# Nanobody variants against a helical face of CbiX

One arginine stands out from a row of alanines on a helix of the target, the cobalamin biosynthesis protein CbiX. Its long, charged side chain marks a site that also takes in a neighbouring strand, some loop residues and part of a second helix.

Target sequence: MTDHAIVLFAHGSRDPLWRAPMEAVAARIAAQQPRRPVACAYLELCAPALPEAVAQLVAQGARQVTVVPMFLGTGKHAREDLPVLVQQLRTAHTGVQFNVQTAIGEDPRMTALMAEIACESSPS

Starting nanobody (VHH): QLQLVESGGGLVQAGGSLRLSCTASGSMSGWGWFRQGPGKEREFVAYIIVTGGITYYADSVKGRFTISRDNAKNTLYLQMNSLKSEDTAVYYCAAFEGTVYLYSVWGKGTRVTVSS

The two are predicted to dock like this:
């Protein structure tokens, strides 16, 4: 088990099916890197919230946590809510290094992949 | 606490089939199969997430292997068809519980040998 954990952070929904893509990414990371802890966390509407997810990872020995904002576009939540939450986490977990990535939808590799998928005639 | 026991390994001819089983002693959020071939690092084969039934396969086995589960028996299966010599490995069942995706529970493994 590594001490570097990943949190996939998303908006959340009351609909459990909405979480399936986040959970699929988490499961795929864990399968490819079985010693790396991964958690999904949500801003609202479903559990766990970001503080609870991080607390679980730290309790398991995480000393470095990367937060991945699972947003297609950067909106008000990413600009306003996430910095506040991360500052609270740094205060609560003074021995833990927190790194927050840019939103996944802003990565040029995601742009290229989405364009490729949109242009496929038969992905089967 | 949670324990995983694999079975179903053996010697099989190339092109043949085997079905591996993994019985769990408790509940989990997801589980899957990994393998370690001679002189190689352990690699991912397939997983299933209990909620929603989401499955995923490594490229090297896609189309040939099928993962499934029997909830009543708390058993995970790996149906392996069209076996190749490169599928020779010790196959491990592994699982995670709760909300942290960390394969923290592992079986002891079952050996599969594919002869040409």
């Amino acid at each position: 088990m590594t001490d570097h954990a990943i949190v996939l952070f998303a908006h959340g929904s009351r609909d459990p099916l909405w979480r399936a893509p986040m959970e699929a990414v988490a499961a795929r990371i864990a399968a490819q890197q079985p010693r790396r802890p991964v958690a999904c966390a949500y801003l609202e509407l479903c559990a766990p919230a970001l503080p609870e997810a991080v607390a679980q990872l730290v309790a398991q020995g995480a000393r470095q946590v990367t937060v991945v904002p699972m947003f297609l576009g950067t909106g008000k939540h990413a600009r306003e809510d996430l910095p506040v939450l991360v500052q609270q986490l740094r205060t609560a977990h003074t021995g833990v290094q927190f790194n927050v990535q840019t939103a996944i939808g802003e990565d040029p590799r995601m742009t290229a992949l989405m364009a490729e998928i949109a242009c496929e005639s038969s992905p089967s | 606490q949670l324990q995983l026991v694999e079975s179903g390994g053996g010697l099989v001819q190339a092109g043949g089939s085997l079905r591996l089983s993994c019985t769990a002693s408790g509940s989990m959020s997801g589980w899957g199969w990994f393998r370690q071939g001679p002189g190689k690092e352990r690699e991912f084969v397939a997983y299933i997430i209990v909620t929603g039934g989401i499955t995923y396969y490594a490229d090297s086995v896609k189309g040939r292997f099928t993962i499934s589960r029997d909830n009543a028996k708390n058993t995970l299966y790996l149906q392996m068809n069209s076996l190749k010599s490169e599928d020779t490995a010790v196959y491990y069942c592994a699982a995670f519980e709760g909300t942290v995706y960390l394969y923290s529970v592992w079986g002891k493994g079952t050996r599969v040998t594919v002869s040409s």

All structures and outcomes here are computed rather than measured, with each effect inferred from how one predicted interface compares with another. Residues are numbered sequentially along each chain, without an antibody numbering scheme. Every variant is built on the incumbent, the best design so far, and judged against it.

## 1. Tyr101→Thr

With Tyr101→Thr in CDR3, the binder's third hypervariable loop, the modelled interaction gets much weaker. The tyrosine lies against target Glu23, Ala26, Ala27 and Val38, and its backbone hydrogen-bonds to that of Val38. Threonine yields no reliable docking, perhaps because it is too short to span the gap from strand to helix.

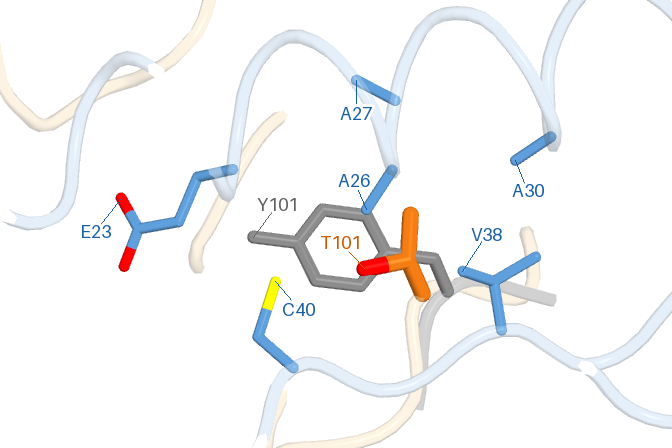
Tyr101→Thr, with the old side chain gray, the new one orange, and target residues including Glu23, Ala26, Ala27 and Val38 blue. The close-ups each come from a single predicted structure, whose polar contacts are dashed; the text goes by what most predictions agree on, which may be fewer bonds.

## 2. Tyr101→Ile

Tyr101→Ile scores far below the incumbent. The binder has no dependable placement, so new contacts cannot be read. Isoleucine is hydrophobic, but its branched shape is probably a poor substitute for a flat ring lying over the target's alanines.

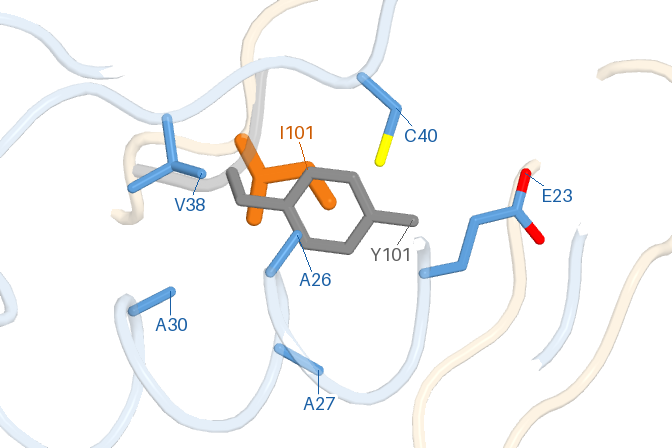
Tyr101→Ile beside target Glu23, Ala26, Ala27 and Val38.

## 3. Leu102→Trp

The next CDR3 position takes Leu102→Trp, and the variant is predicted to bind much worse. Leucine nestles against the target's loop residues Met1, Arg35 and Pro37. With tryptophan the complex becomes uncertain, suggesting that the large indole does not fit there.

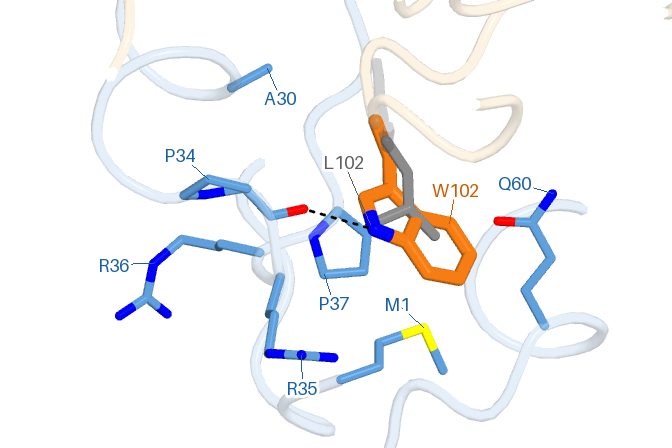
Leu102→Trp among target Met1, Pro34, Arg35 and Pro37.

## 4. Tyr101→Leu

Tyr101→Leu sharply weakens the modelled interaction. The tyrosine's contacts with the target helix and strand give way to an unresolved binding mode. Leucine branches farther from the backbone than threonine or isoleucine, so branching close to the backbone is unlikely to be the whole problem.

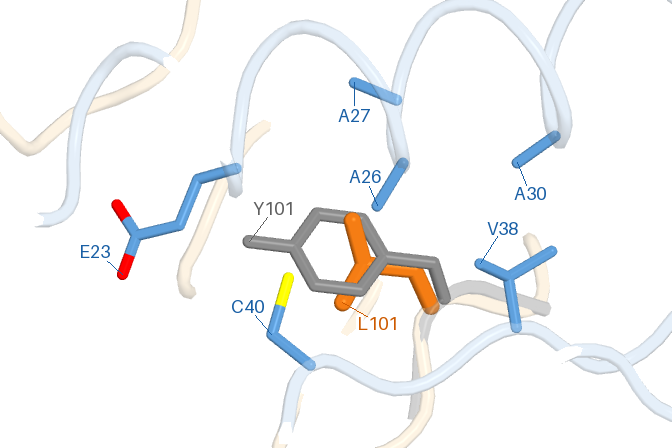
Tyr101→Leu with target Glu23, Ala26, Ala27 and Val38.

## 5. Thr99→Glu and Leu102→Val

Two CDR3 swaps, Thr99→Glu and Leu102→Val, together score far below the incumbent. Beforehand, the threonine hydrogen-bonds to target Gln56 and the leucine touches target Met1, Arg35 and Pro37. Afterwards, no trustworthy pose emerges. The added charge, the shorter hydrophobic side chain or both could be responsible.

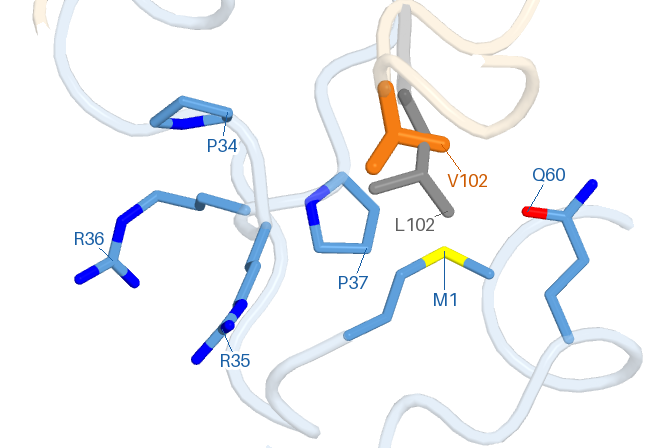
The Leu102→Val swap near target Met1, Arg35 and Pro37.

## 6. Ile54→Tyr and Tyr56→Asn

Pairing Ile54→Tyr with Tyr56→Asn, in and just beyond the binder's CDR2, leaves predicted binding about the same. Position 54 trades contact with target Ala20 for Ala24, while the asparagine only grazes target Arg28, against which the old tyrosine rested. Both swaps may be tolerated, or their effects may cancel. The starting design remains the incumbent.

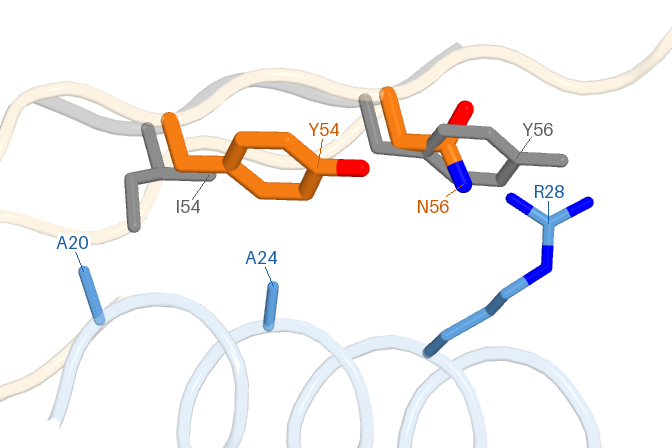
Ile54→Tyr and Tyr56→Asn opposite target Ala20, Ala24 and Arg28.

## 7. Tyr101→Asp

Predicted binding is far worse with Tyr101→Asp. The ring that covered target Ala26, Ala27 and Val38 is gone, and the binder finds no convincing position. A short carboxylate would be costly to bury on this nonpolar patch and might also be repelled by target Glu23.

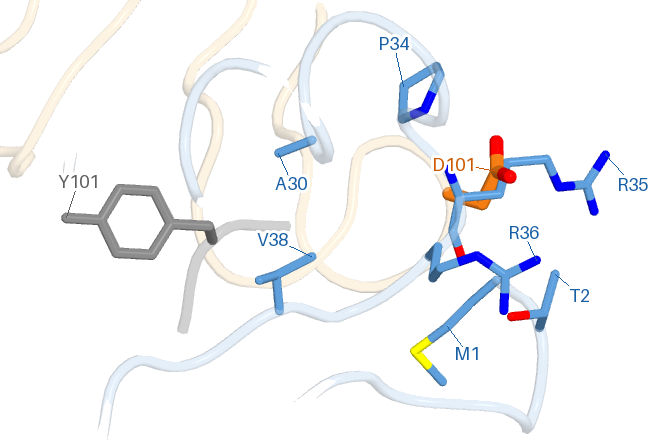
Tyr101→Asp, with the variant laid onto the earlier design's pose, near target Met1, Ala30, Arg35 and Val38.

## 8. Ile54→Ser

Ile54→Ser in CDR2 scores above the incumbent and is carried forward. Isoleucine touches target Ala20, whereas serine makes no lasting contact with the target. A small polar residue may suit this loop, but the contacts do not explain the gain.

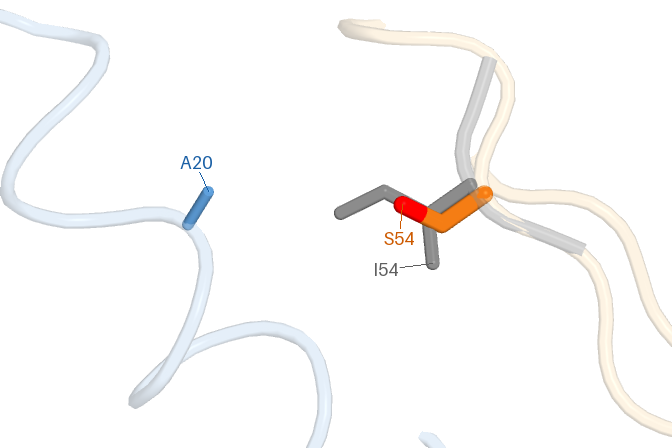
Ile54→Ser next to target Ala20.

## 9. Tyr101→Arg and Leu102→Arg

The modelled interaction gets much weaker when Tyr101→Arg and Leu102→Arg are combined. The original pair covers parts of the target's helix, strand and loops, while the double arginine variant cannot be placed with confidence. Two long cations probably sit badly on mostly nonpolar surface near target Arg35, though their separate effects are unknown.

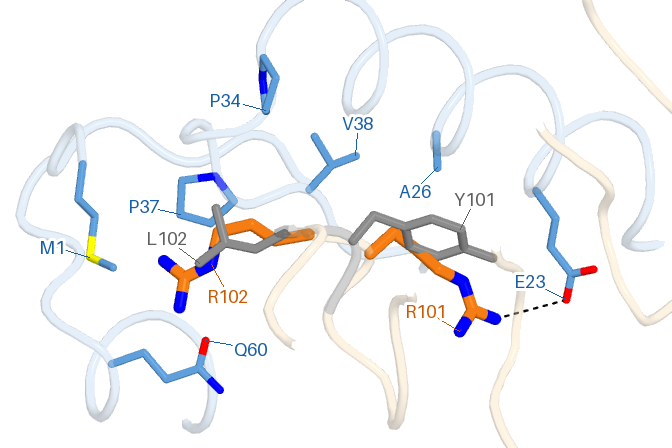
Tyr101→Arg and Leu102→Arg with target Met1, Glu23, Pro37 and Val38.

## 10. Tyr101→Ile

Tyr101→Ile, now on the binder carrying Ser54, is predicted to bind far worse. Losing the ring from target Glu23, Ala26, Ala27 and Val38 again leaves the docking unsettled. The CDR2 change does not appear to reduce reliance on this tyrosine.

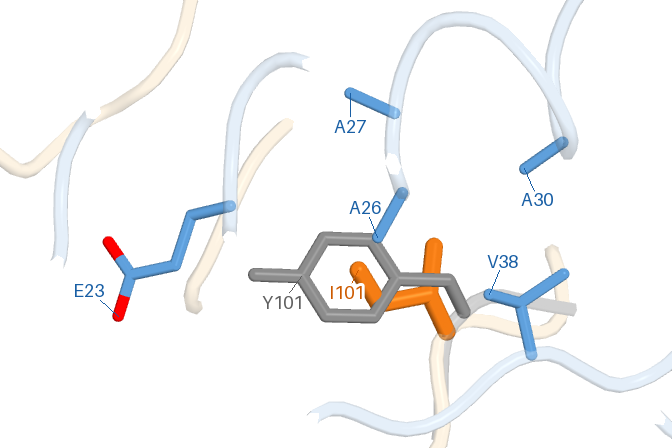
Tyr101→Ile facing target Glu23, Ala26, Ala27 and Val38.

## 11. Gly52→Asn and Thr99→Ile

With Gly52→Asn in CDR2 and Thr99→Ile in CDR3, the modelled interaction gets stronger, and both swaps enter the incumbent. The asparagine just brushes target Ala20, where glycine had no steady contact. The isoleucine gives up threonine's hydrogen bond to target Gln56 and instead packs against target Pro48, Ala53 and Gln56. Broader nonpolar contact is a plausible source of the gain, but neither swap is tested alone.

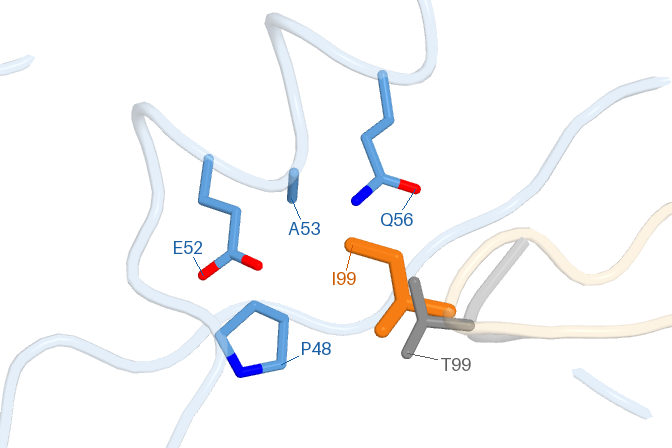
The Thr99→Ile swap among target Pro48, Glu52, Ala53 and Gln56.

## 12. Val100→Ala and Tyr101→Asp

The CDR3 variant with Val100→Ala and Tyr101→Asp falls far below the incumbent. Valine had rested on target Pro37, Leu57 and Gln60, beside the tyrosine's patch, and now no credible complex forms. Aspartate alone is already very damaging in variant 7, so this says little about the alanine.

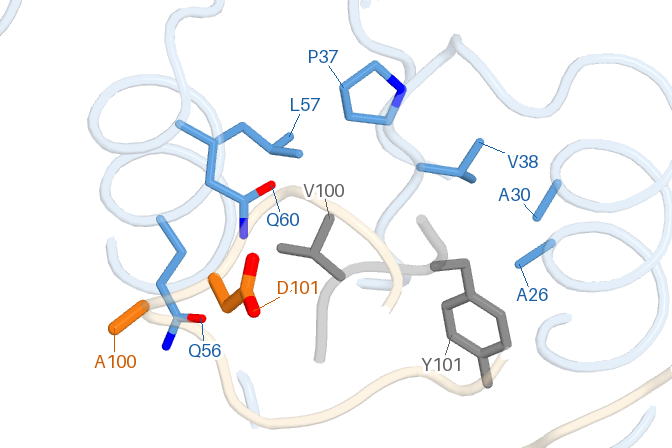
Val100→Ala and Tyr101→Asp, with the variant laid onto the earlier design's pose, beside target Ala26, Pro37, Val38, Leu57 and Gln60.

## 13. Ser54→Ile

Ser54→Ile restores the starting residue and scores about level with the incumbent. Unlike serine, isoleucine reaches target Ala20 and Ala24, and binder Asn52 gains a hydrogen bond to target Glu23. These extra contacts bring no net benefit, so Ser54 stays. Its advantage in variant 8 seems to depend on the surrounding sequence.

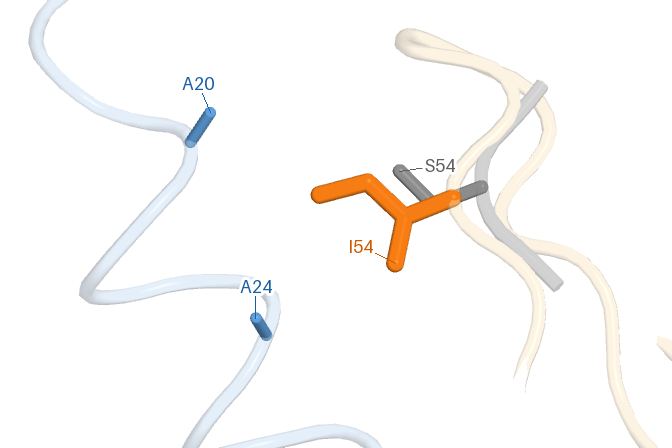
Ser54→Ile alongside target Ala20 and Ala24.

## 14. Tyr47→Trp

Tyr47→Trp, on the binder strand leading into CDR2, makes predicted binding much worse. Tyrosine lies along target Ala27, Arg28 and Ala31, and tryptophan keeps only Ala27. The larger ring thus covers less of the helix, possibly because it cannot adopt the same orientation in the space available.

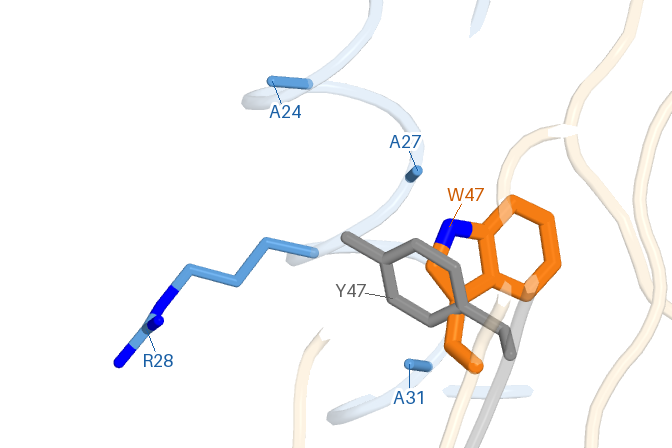
Tyr47→Trp against target Ala24, Ala27, Arg28 and Ala31.

## 15. Tyr56→Asp

The Tyr56→Asp variant is predicted to bind better and becomes the incumbent. Before the swap, the tyrosine both touches and hydrogen-bonds to target Arg28. Aspartate forms a salt bridge with it instead, and this charge pairing apparently outweighs the lost ring contact. Binder Tyr47 also stops touching that arginine, hinting that the trouble in variant 14 lies more with bulk or with losing target Ala31.

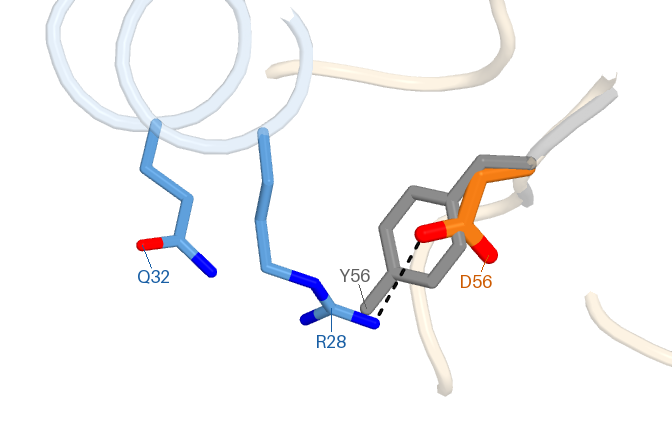
Tyr56→Asp near target Arg28 and Gln32.

## 16. Tyr101→His

Tyr101→His scores far below the incumbent. In the current design, tyrosine contacts target Ala26, Ala27 and Val38. Histidine holds a defined pose, keeping target Ala26, Val38 and the backbone hydrogen bond, but loses Ala27. A smaller, more polar ring seems unable to cover the patch as well.

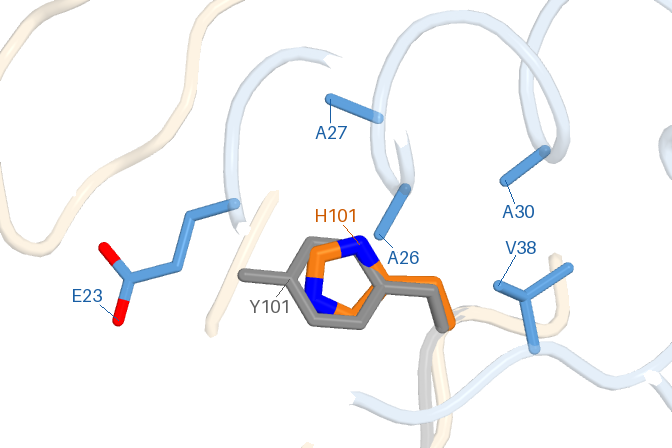
Tyr101→His over target Ala26, Ala27 and Val38.

## 17. Glu97→Gln

Glu97→Gln, early in CDR3, leaves the modelled interaction essentially unchanged. Neither side chain keeps in contact with the target, which is consistent with the charge mattering little here. The incumbent retains Glu97.

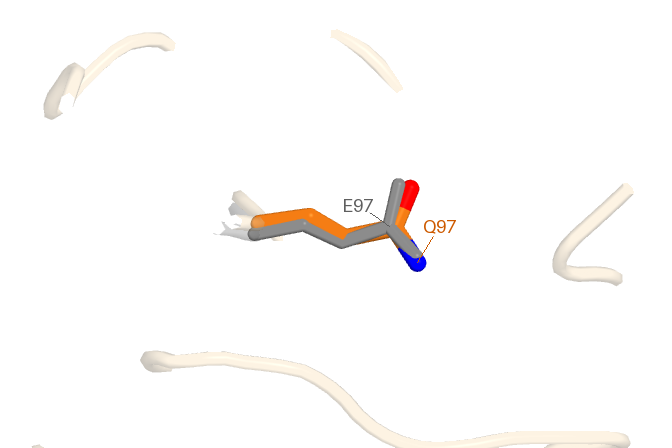
Glu97→Gln, with no target residue close enough to be drawn.

## 18. Tyr101→Val

Predicted binding drops steeply with Tyr101→Val. Valine preserves the backbone hydrogen bond and the contacts with target Ala26 and Val38, but touches target Ala30 in place of Ala27. Backbone pairing with a small hydrophobic side chain appears insufficient to replace the ring.

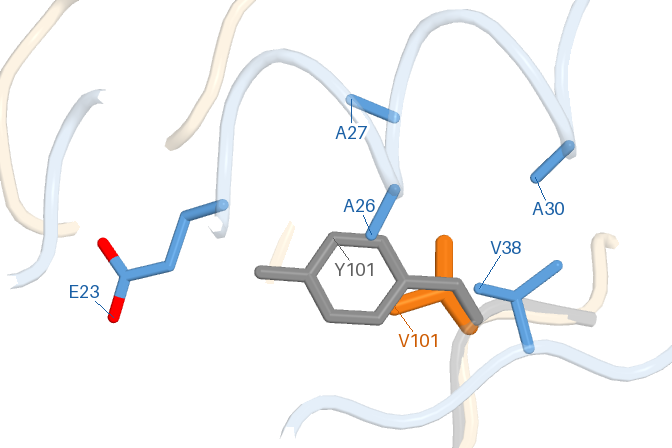
Tyr101→Val with target Ala26, Ala27, Ala30 and Val38.

## 19. Tyr101→Ile

On the binder carrying Asp56, Tyr101→Ile makes the modelled interaction much weaker. Like valine, isoleucine keeps the backbone bond to target Val38 and exchanges target Ala27 for Ala30. Elsewhere, binder Ile99 gains target Glu52 and binder Val100 gains target Gln56, while binder Phe34 and Tyr47 lose target Pro34 and Ala31, respectively. The pattern suggests that the nanobody tilts toward the second helix without recovering what the tyrosine supplied.

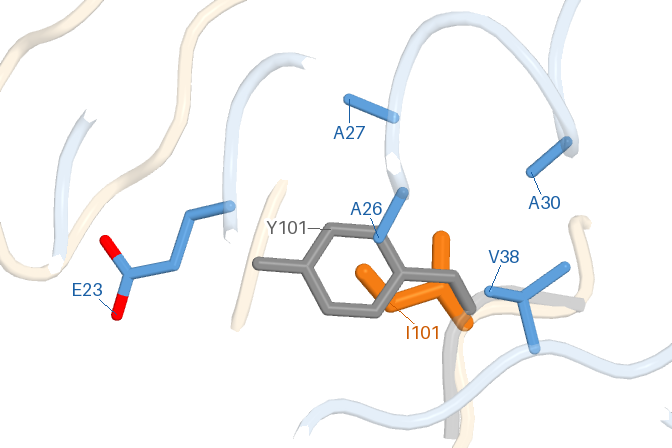
Tyr101→Ile among target Ala26, Ala27, Ala30 and Val38.

## The best design

The best design overall is variant 15, which carries Gly52→Asn, Ile54→Ser, Tyr56→Asp and Thr99→Ile. It is predicted to bind far better than the starting nanobody, and its interface is modelled with confidence.

Final sequence: QLQLVESGGGLVQAGGSLRLSCTASGSMSGWGWFRQGPGKEREFVAYIIVTNGSTDYADSVKGRFTISRDNAKNTLYLQMNSLKSEDTAVYYCAAFEGIVYLYSVWGKGTRVTVSS

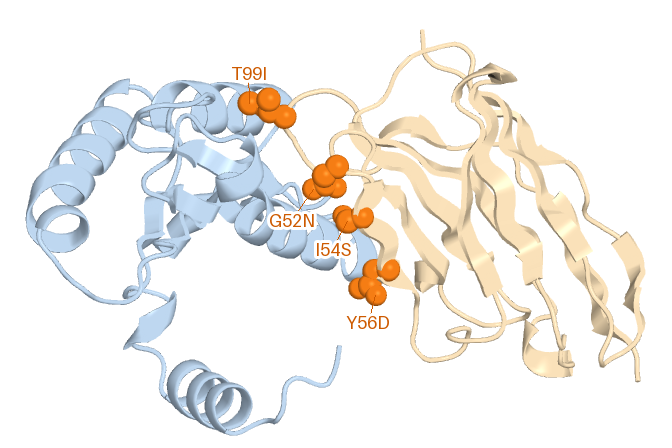
The final complex, with the target pale blue, the binder pale orange and the side chains that differ from the start as orange spheres.

## What this target wants from a binder

Above all, the predictions favor tyrosine at binder position 101, where it covers target Ala26, Ala27 and Val38 while its backbone pairs with the strand. Around it they favor medium-sized aliphatic side chains. Binder Ile99 meets target Pro48, Ala53 and Gln56; binder Val100 meets target Pro37, Leu57 and Gln60; and binder Leu102 meets target Met1, Arg35 and Pro37. The gain with Ile99 is shared with binder Asn52, and Val100 is never changed alone.

Along the alanine-rich helix, the favored arrangement is a largely nonpolar binder surface with one well-placed acid. Binder Tyr47 lies on target Ala27 and Ala31, and binder Asp56 pairs with target Arg28. The binder's Phe34, Phe44, Ile49 and Tyr103 also line this helix, though no variant tests them. Binder position 54 looks more permissive, and position 97 accepts glutamine as readily as glutamate.

The predictions argue against replacing binder Tyr101 with aliphatic, small polar or charged residues, or even with histidine. They also disfavor tryptophan at binder positions 47 and 102, and every variant that adds a charge within positions 99 to 102 fares much worse, although most of those carry two swaps. On this surface, matching the shape seems to matter more than adding bulk or contacts.